A lone tyrosine sat among lysines and arginines at the site studied here, a largely helical, positively charged surface on 60S ribosomal protein L22 from a Candidatus Bathyarchaeota archaeon. Binding was never measured: every structure and outcome below was a computed prediction.

The target: MPELKVDISELKKEGGEVVKELSAFIEEKTKAEVETGVDAIAVKGEGKNVSKDYLRVLLRKFLHQTELKPYYKVLGGKENTWKIKEKKVEEEEE

The starting minibinder, 66 residues long: SLKKAKAELDDAVDFFFVPVLRFVKSFSKRNGFSERQYRELREFVDELSLSVDDEIDEIFKKLAAQ

Here is the predicted structure of the unmutated complex.
Amino acid sequence: MPELKVDISELKKEGGEVVKELSAFIEEKTKAEVETGVDAIAVKGEGKNVSKDYLRVLLRKFLHQTELKPYYKVLGGKENTWKIKEKKVEEEEE
Amino acid sequence: SLKKAKAELDDAVDFFFVPVLRFVKSFSKRNGFSERQYRELREFVDELSLSVDDEIDEIFKKLAAQ
């Protein structure tokens, strides 16, 4: 089974505590093994809670709960990967 | 406890929106929606799910204050 990944290369600018909180949140909700690397969080395991689509729901919820949603968005593209990318100023329009 | 009850409801809502978002994706493909049209519909569902999260937070804050 290919592992899921969350690219945090931009989010880590918020500090290590934010990344640590995200890793803990994912582990709690998915019940999967989570490894935090320099630029990505790897989510390993099988189960109904370990899916790319559920992971996206969790990432958006985390950004919302931590009030980071105005500054970051969740992008796909690579297989089995989500990227948390910093928004540009013009993308924050009403 | 109210904490446990809230967590259970939060999880149920999160799980509910997964199949809805999957349906939006397949529905968009079947009907020939452009990438932009699909993203607009997906964004609506995404924002709706977060609005539900906010309402759950508010309800449980009121319950805890009683």
């Amino acid at each position: 089974m290919p592992e899921l990944k969350v690219d945090i290369s931009e989010l880590k600018k918020e500090g290590g505590e934010v990344v640590k909180e995200l890793s803990a949140f994912i582990e709690e909700k998915t019940k999967a093994e989570v490894e935090t690397g320099v630029d990505a969080i790897a989510v390993k395991g099988e189960g109904k809670n370990v899916s790319k689509d559920y992971l996206r729901v969790l990432l958006r919820k985390f950004l919302h709960q931590t009030e980071l949603k105005p500054y970051y968005k969740v992008l796909g593209g690579k297989e089995n990967t989500w990227k948390i990318k910093e928004k540009k100023v013009e993308e924050e329009e009403e | 406890s109210l904490k446990k009850a809230k967590a259970e409801l939060d999880d149920a809502v999160d799980f509910f929106f997964v199949p809805v978002l999957r349906f939006v994706k397949s529905f968009s493909k079947r009907n020939g929606f452009s990438e932009r049209q699909y993203r607009e519909l997906r964004e609506f569902v995404d924002e709706l799910s977060l609005s539900v999260d906010d309402e759950i937070d508010e309800i449980f804050k009121k319950l805890a204050a009683q």

The binder's first helix laid F15 and V18 against that tyrosine, target Y54, while its second helix offered acidic side chains to target R56, R60 and K69. A script made each variant from the incumbent, the best design so far, and each was judged against that incumbent.

## Variant 1: D11N

Binder D11, in the first helix, formed a salt bridge with target K29. Changing it to asparagine was expected to lower affinity for the target. N11 only grazed K29, which suggested that a neutral amide of similar size could not stand in for the charge.

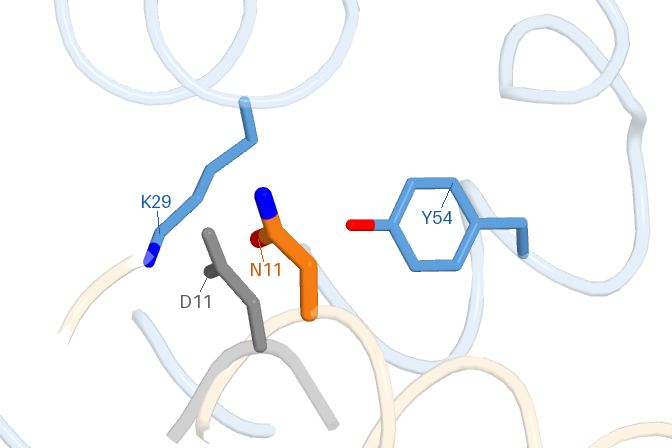
D11N is shown with the old side chain in gray, the new one in orange, and target K29 and Y54 in blue. Dashes in these pictures mark polar contacts in a single prediction; some don't hold up in repeat predictions, and the text doesn't count them.

## Variant 2: L21H, R22G, D53W

In the binder's first helix, L21 brushed target R56 and V57, and R22 formed a salt bridge with target D53. The binder's own D53, in the second helix, rested against target K61. Given all three changes, the binder was predicted to bind less well.

W53 spread across target R60, K61 and H64, and H21 stayed peripheral, but G22 lost contact and binder E47 gave up its salt bridges. The lost ion pairs, or glycine's tendency to loosen helices, may have outweighed the new packing.

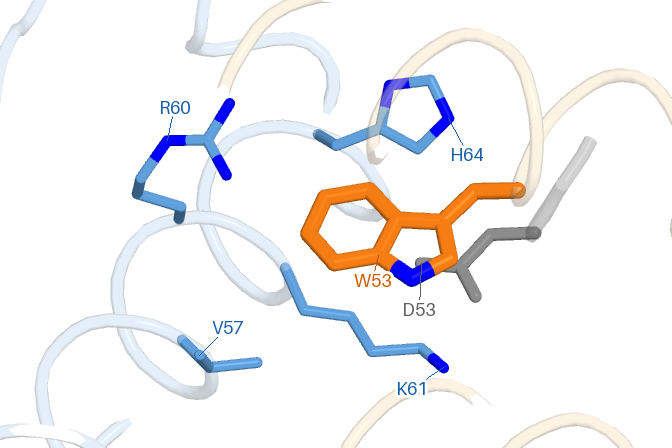
Binder D53W is shown with target V57, R60, K61 and H64.

## Variant 3: K3E

Binder K3, early in the first helix, had no lasting contact with the target. With glutamate there, predicted affinity came out about flat. E3 found no partner either, which probably explained why reversing the charge mattered so little. The change was not kept.

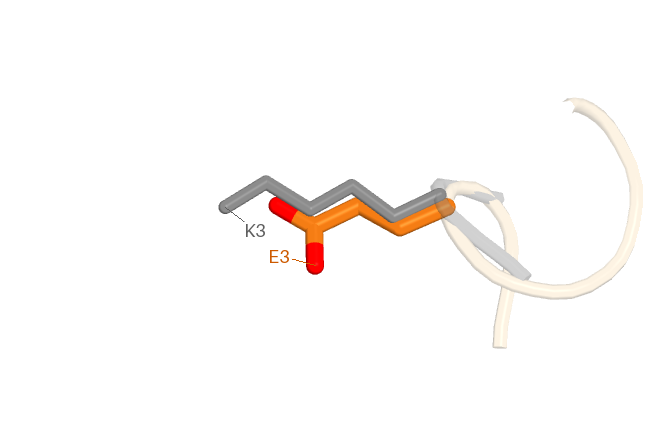
K3E is shown, with no target residue near enough to draw.

## Variant 4: R39H

Binder R39 lay in the second helix without a steady target partner. Histidine in its place was expected to leave affinity essentially intact. H39 likewise stayed out of the interface, and the starting design remained the incumbent.

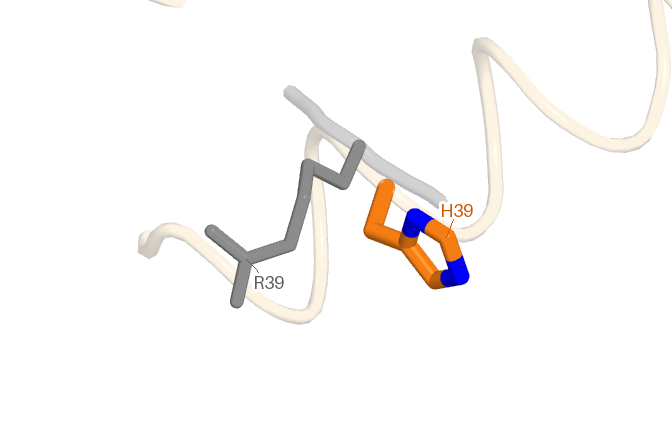
R39H appears without target residues, none being close enough.

## Variant 5: D10E, D11N, R42D

Binder D10 grazed target K61, D11 paired with target K29, and R42, in the second helix, sat near the like charge of target R56. With these changes, the binder was predicted to bind far worse.

D42 formed salt bridges with target R56 and R60, but binder D46 lost its bridge to R56 and binder E47 its bridge to R60. N11 hydrogen-bonded to K29, and E10 stayed marginal. The new acid may simply have competed with its neighbors, though D11N had already been unfavorable alone.

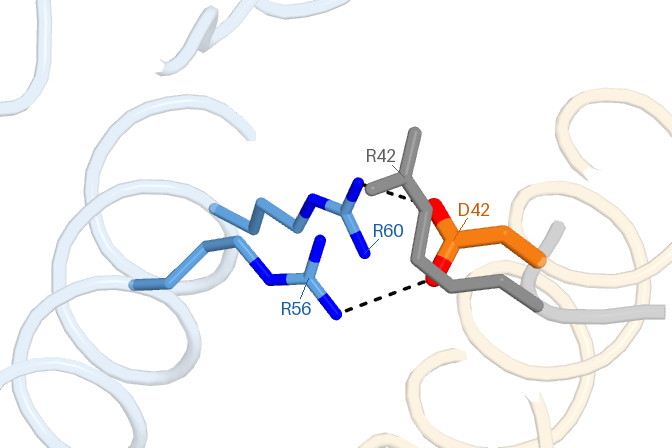
R42D is shown with target R56 and R60.

## Variant 6: A7K, D14S, R39H

Binder A7 and R39 had no steady contacts, whereas D14, in the first helix, lay against target V57 and formed a salt bridge with target K61. Predicted affinity went up, and all three changes passed into the new incumbent.

K7 made a salt bridge with target E28, despite the nearby positive charge of target K29. S14 only skimmed target Y54, V57 and K61, and H39 remained unengaged. The new ion pair or the smaller residue at 14 might have helped, but neither was isolated. R39H alone had made little difference.

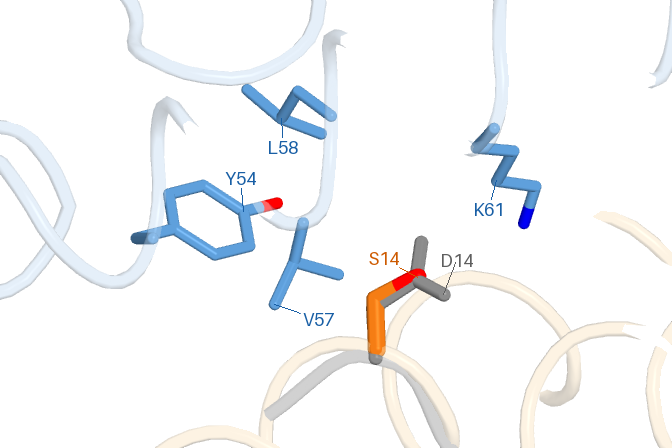
D14S is shown among target Y54, V57, L58 and K61.

## Variant 7: F23Y, R42S, D57E

In the new incumbent, binder R42 leaned on target R56, while binder F23 (first helix) and D57 (second helix) had no regular partners. Together, these changes were expected to lower affinity sharply.

S42 scarcely reached R56, and Y23 and E57 stayed off the target, although binder L50 gained packing against target K61. Losing the long side chain at 42 was a plausible cause, but the other changes could not be excluded.

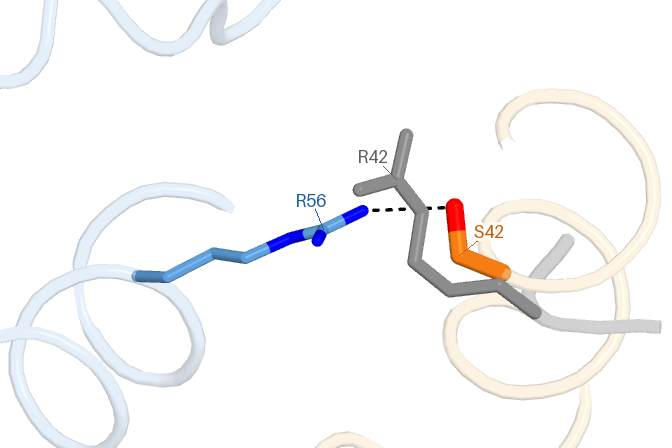
R42S is shown beside target R56.

## Variant 8: V18H

Binder V18 nestled against target D53 and Y54. Given histidine there, the binder was predicted to bind much more weakly. No reliable arrangement of the complex emerged, so there were no new contacts to read. A larger, polar ring probably fitted poorly where the compact valine had sat.

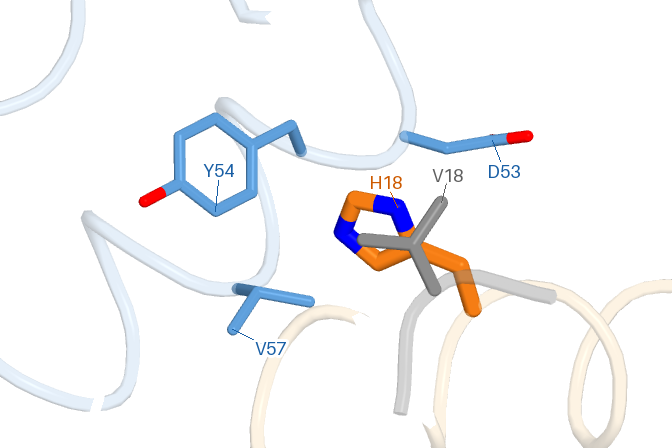
V18H is shown with target D53, Y54 and V57.

## Variant 9: D57E

Binder D57, which made no persistent target contact, was lengthened to glutamate. Computed affinity stayed roughly level, and the incumbent stood. E57 also made no steady contact. This pointed toward R42S or F23Y, or the combination of changes, as the trouble in variant 7.

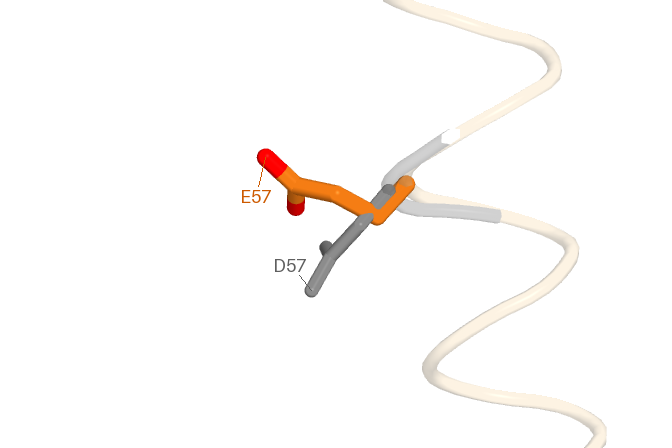
Binder D57E is shown, with no target residue within drawing distance.

## Variant 10: K7N, L21Q, R42Y

Binder K7 paired with target E28, L21 lightly touched target R56 and V57, and R42 lay against R56. Replacing all three was expected to reduce affinity greatly.

Y42 packed against R56 and hydrogen-bonded to it, but N7 and Q21 had no steady partners, and binder D53 lost a salt bridge it had been making with target K61. The tyrosine's contacts apparently did not make up for what was removed.

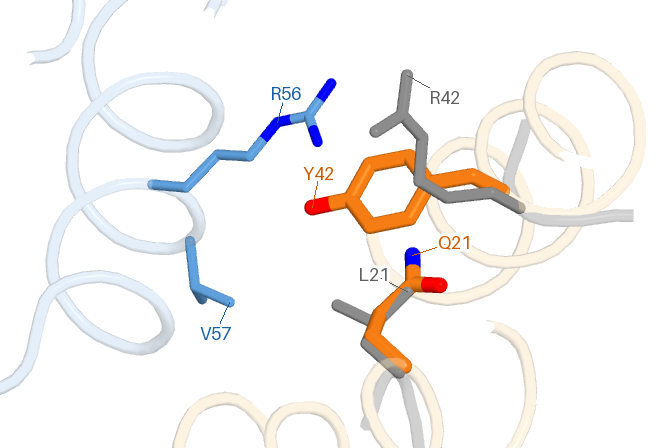
R42Y and L21Q are shown with target R56 and V57.

## Variant 11: R42E

This change reversed the charge of binder R42, which lay against the similarly positive target R56. With glutamate there, the binder was predicted to bind far worse.

Yet E42 kept the packing and formed a salt bridge with R56, and binder E43 gained one with target R60. The contacts did not explain the result. This single change did show that the predictions preferred arginine here to a seemingly ideal charge partner.

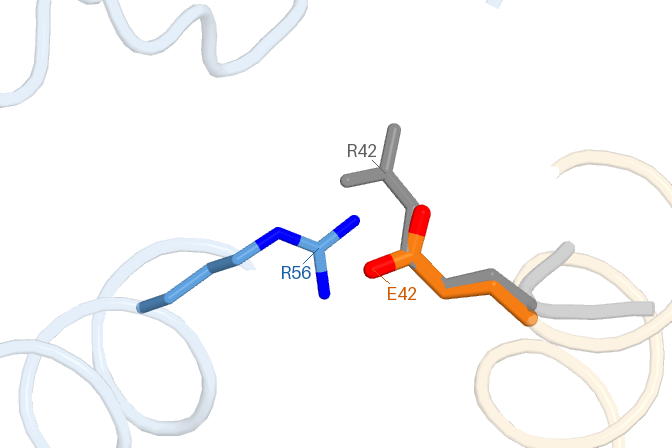
R42E is shown next to target R56.

## Variant 12: K7H, D10E, S14R

Along the binder's first helix, K7 bridged to target E28, D10 grazed target K61, and S14 skimmed target Y54, V57 and K61. Predicted affinity for the triple change fell steeply.

The binder could not be placed with confidence. A bulky, positive arginine near K61 might have caused crowding and repulsion, and histidine was probably a poorer partner for E28, but their effects could not be separated.

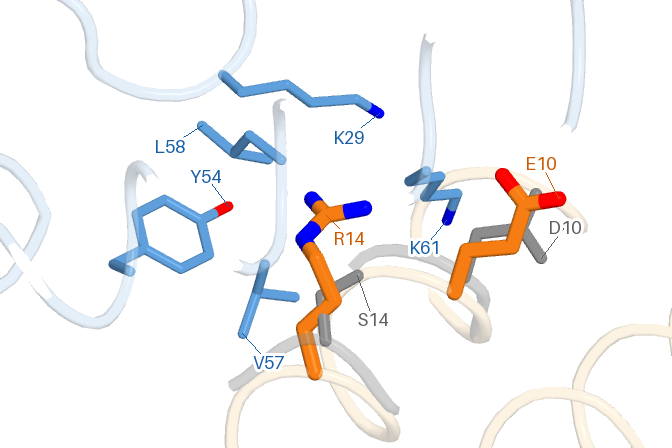
S14R and D10E are laid onto the earlier design's pose, with target K29, Y54, V57, L58 and K61.

## Variant 13: V18A

Binder V18, seated against target D53 and Y54, was trimmed to alanine. This was expected to lower affinity substantially, and the model found no trustworthy binding position. With both histidine and alanine disfavored, the spot seemed to need a nonpolar side chain of about valine's size.

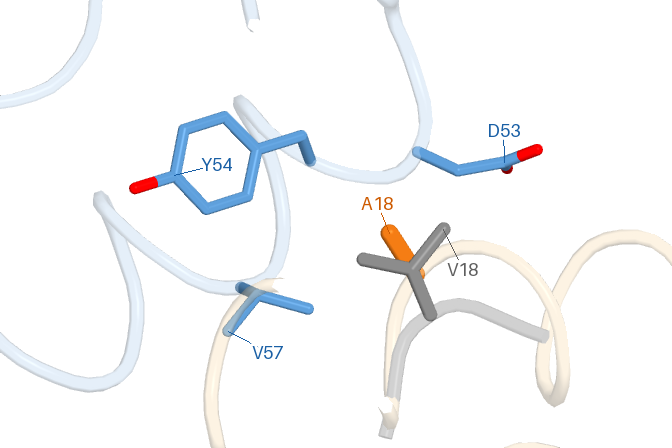
V18A is shown with target D53, Y54 and V57.

## Variant 14: K7R, R42F, D46N

Binder K7 paired with target E28, and R42 rested on target R56. D46, a helical turn beyond R42, formed salt bridges with target R56 and R60. Given these changes, the binder was predicted to hold the target much less well.

F42 and N46 kept packing against R56 and R60 respectively, but the bridges from 46 vanished, and R7 only brushed target E28 and K29. R60 also exchanged binder E47 for E43 as a partner. Weaker charge pairing was a likely contributor, alongside the loss of R42.

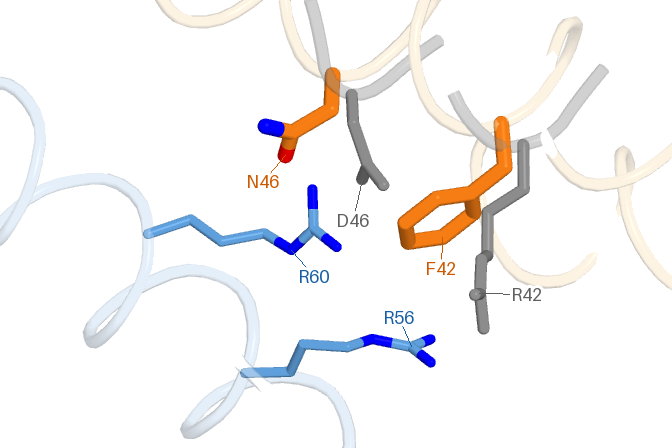
D46N and R42F are shown with target R56 and R60.

## Variant 15: K7I, F15W, E47L

Binder K7 bridged to target E28, F15 lay against target N49 and Y54, and E47, in the second helix, bridged to target R60 and K69. Modelled affinity for this variant went down.

W15 kept the phenylalanine's contacts, reached target K48 and hydrogen-bonded to Y54. I7 and L47, however, made only glancing contacts. The missing salt bridges may have masked any benefit from tryptophan, which was not tested alone.

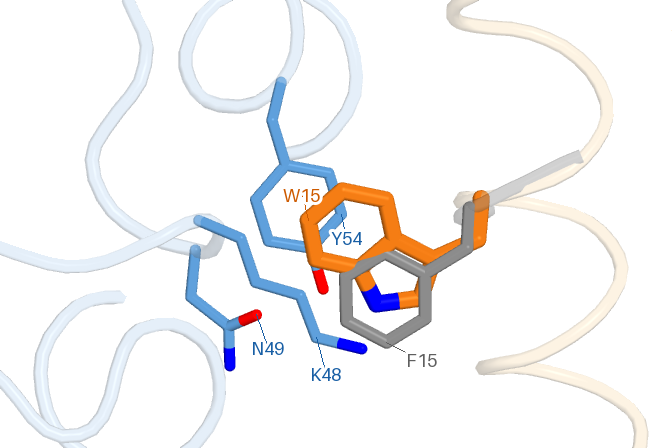
F15W is shown with target K48, N49 and Y54.

## Variant 16: K7A, D11L, V18T

Binder K7 and D11 paired with target E28 and K29 respectively, and V18 sat against target D53 and Y54. The three changes were expected to cut affinity severely.

No dependable model of the complex resulted. Threonine resembles valine in shape but swaps a methyl for a hydroxyl, which may have suited the packing poorly. Removing both charged side chains could equally have been responsible.

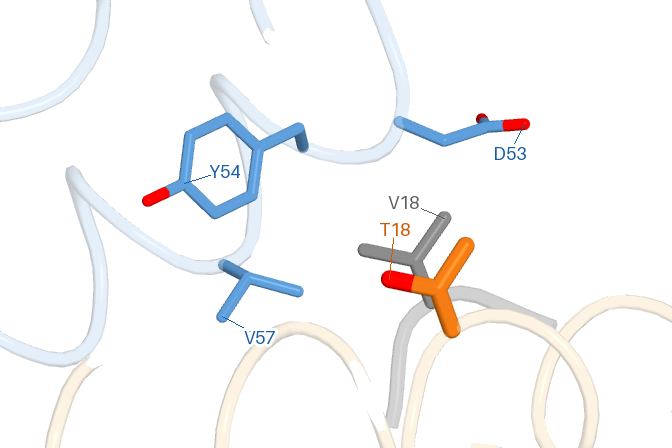
V18T is laid onto the earlier design's pose, with target D53, Y54 and V57.

## Variant 17: D53S

Binder D53, in the second helix, packed against target K61 and formed a salt bridge with it. Given serine instead, the binder was predicted to bind better, and this variant became the incumbent.

S53 hardly touched K61, which now paired with binder D10. Binder D11 also gained packing against target K29, and F15 against target K48. Releasing K61 may have let the first helix settle more snugly. The D10 bridge had also appeared in variant 2, so it did not guarantee a gain.

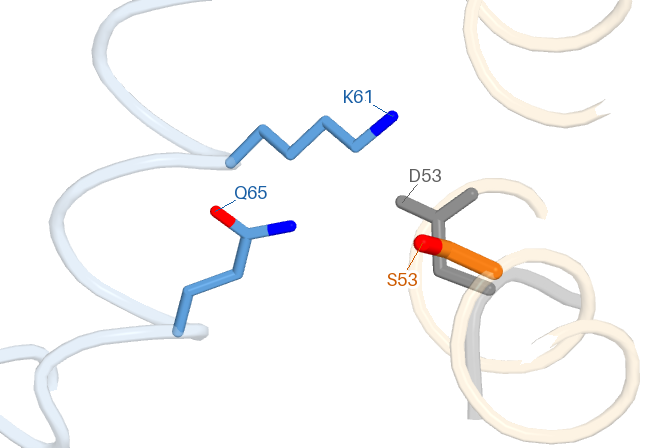
Binder D53S is shown with target K61 and Q65.

## Variant 18: R22P, E43R, L50H

Binder R22 bridged to target D53. In the second helix, E43 grazed target R60, and L50 lay across target K61, H64 and K69. Predicted affinity dropped a long way with these changes.

The binder's placement was too uncertain to yield contacts. Proline could have disrupted the first helix, arginine could have repelled R60, and histidine could have spoiled the leucine's packing.

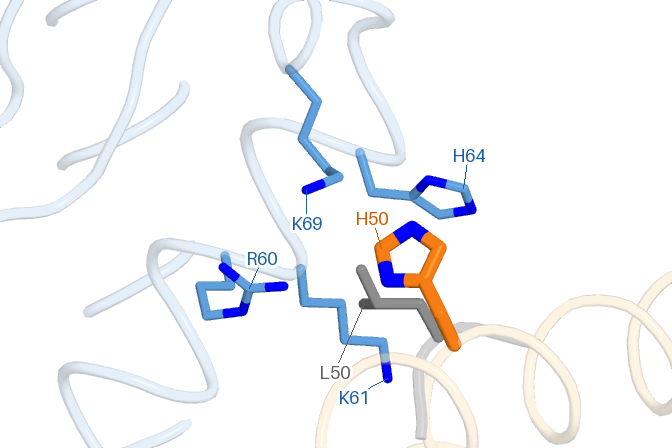
L50H is laid onto the earlier design's pose, with target R60, K61, H64 and K69.

## The resulting design

Variant 17 was the best overall, carrying A7K, D14S, R39H and D53S. Its interface was modelled with confidence, and it was predicted to bind far better than the starting design.

Its sequence: SLKKAKKELDDAVSFFFVPVLRFVKSFSKRNGFSERQYHELREFVDELSLSVSDEIDEIFKKLAAQ

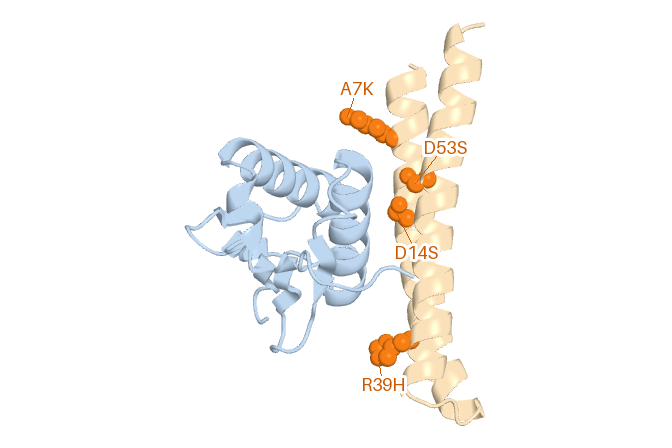
The whole final complex is shown with the target in pale blue, the binder in pale orange, and side chains that differ from the start as orange spheres.

The predictions favored a small nonpolar patch flanked by ion pairs. On the binder's first helix, that meant an aromatic ring at 15 and, most clearly, valine at 18, both against target Y54. Around them, binder K7, D10, D11 and R22 paired with target E28, K61, K29 and D53 respectively, and the small S14 hydrogen-bonded to K61.

On the second helix, the favored design used acids at 46 and 47 for target R56, R60 and K69, with L50 and D54 against target H64. Serine was preferred to aspartate at binder position 53. Many of these roles rested on modelled contacts or combined changes, so they were less certain than those of binder positions 11, 18, 42 and 53. Binder positions 3, 39 and 57 tolerated the substitutions tried.

The predictions argued against shrinking V18 or giving it a polar ring, against neutralizing D11, and against trading established salt bridges for bulk. They also argued for keeping binder R42: despite its like-charged neighbor on the target, every variant that replaced it was predicted to bind far worse, even those that gained a salt bridge there.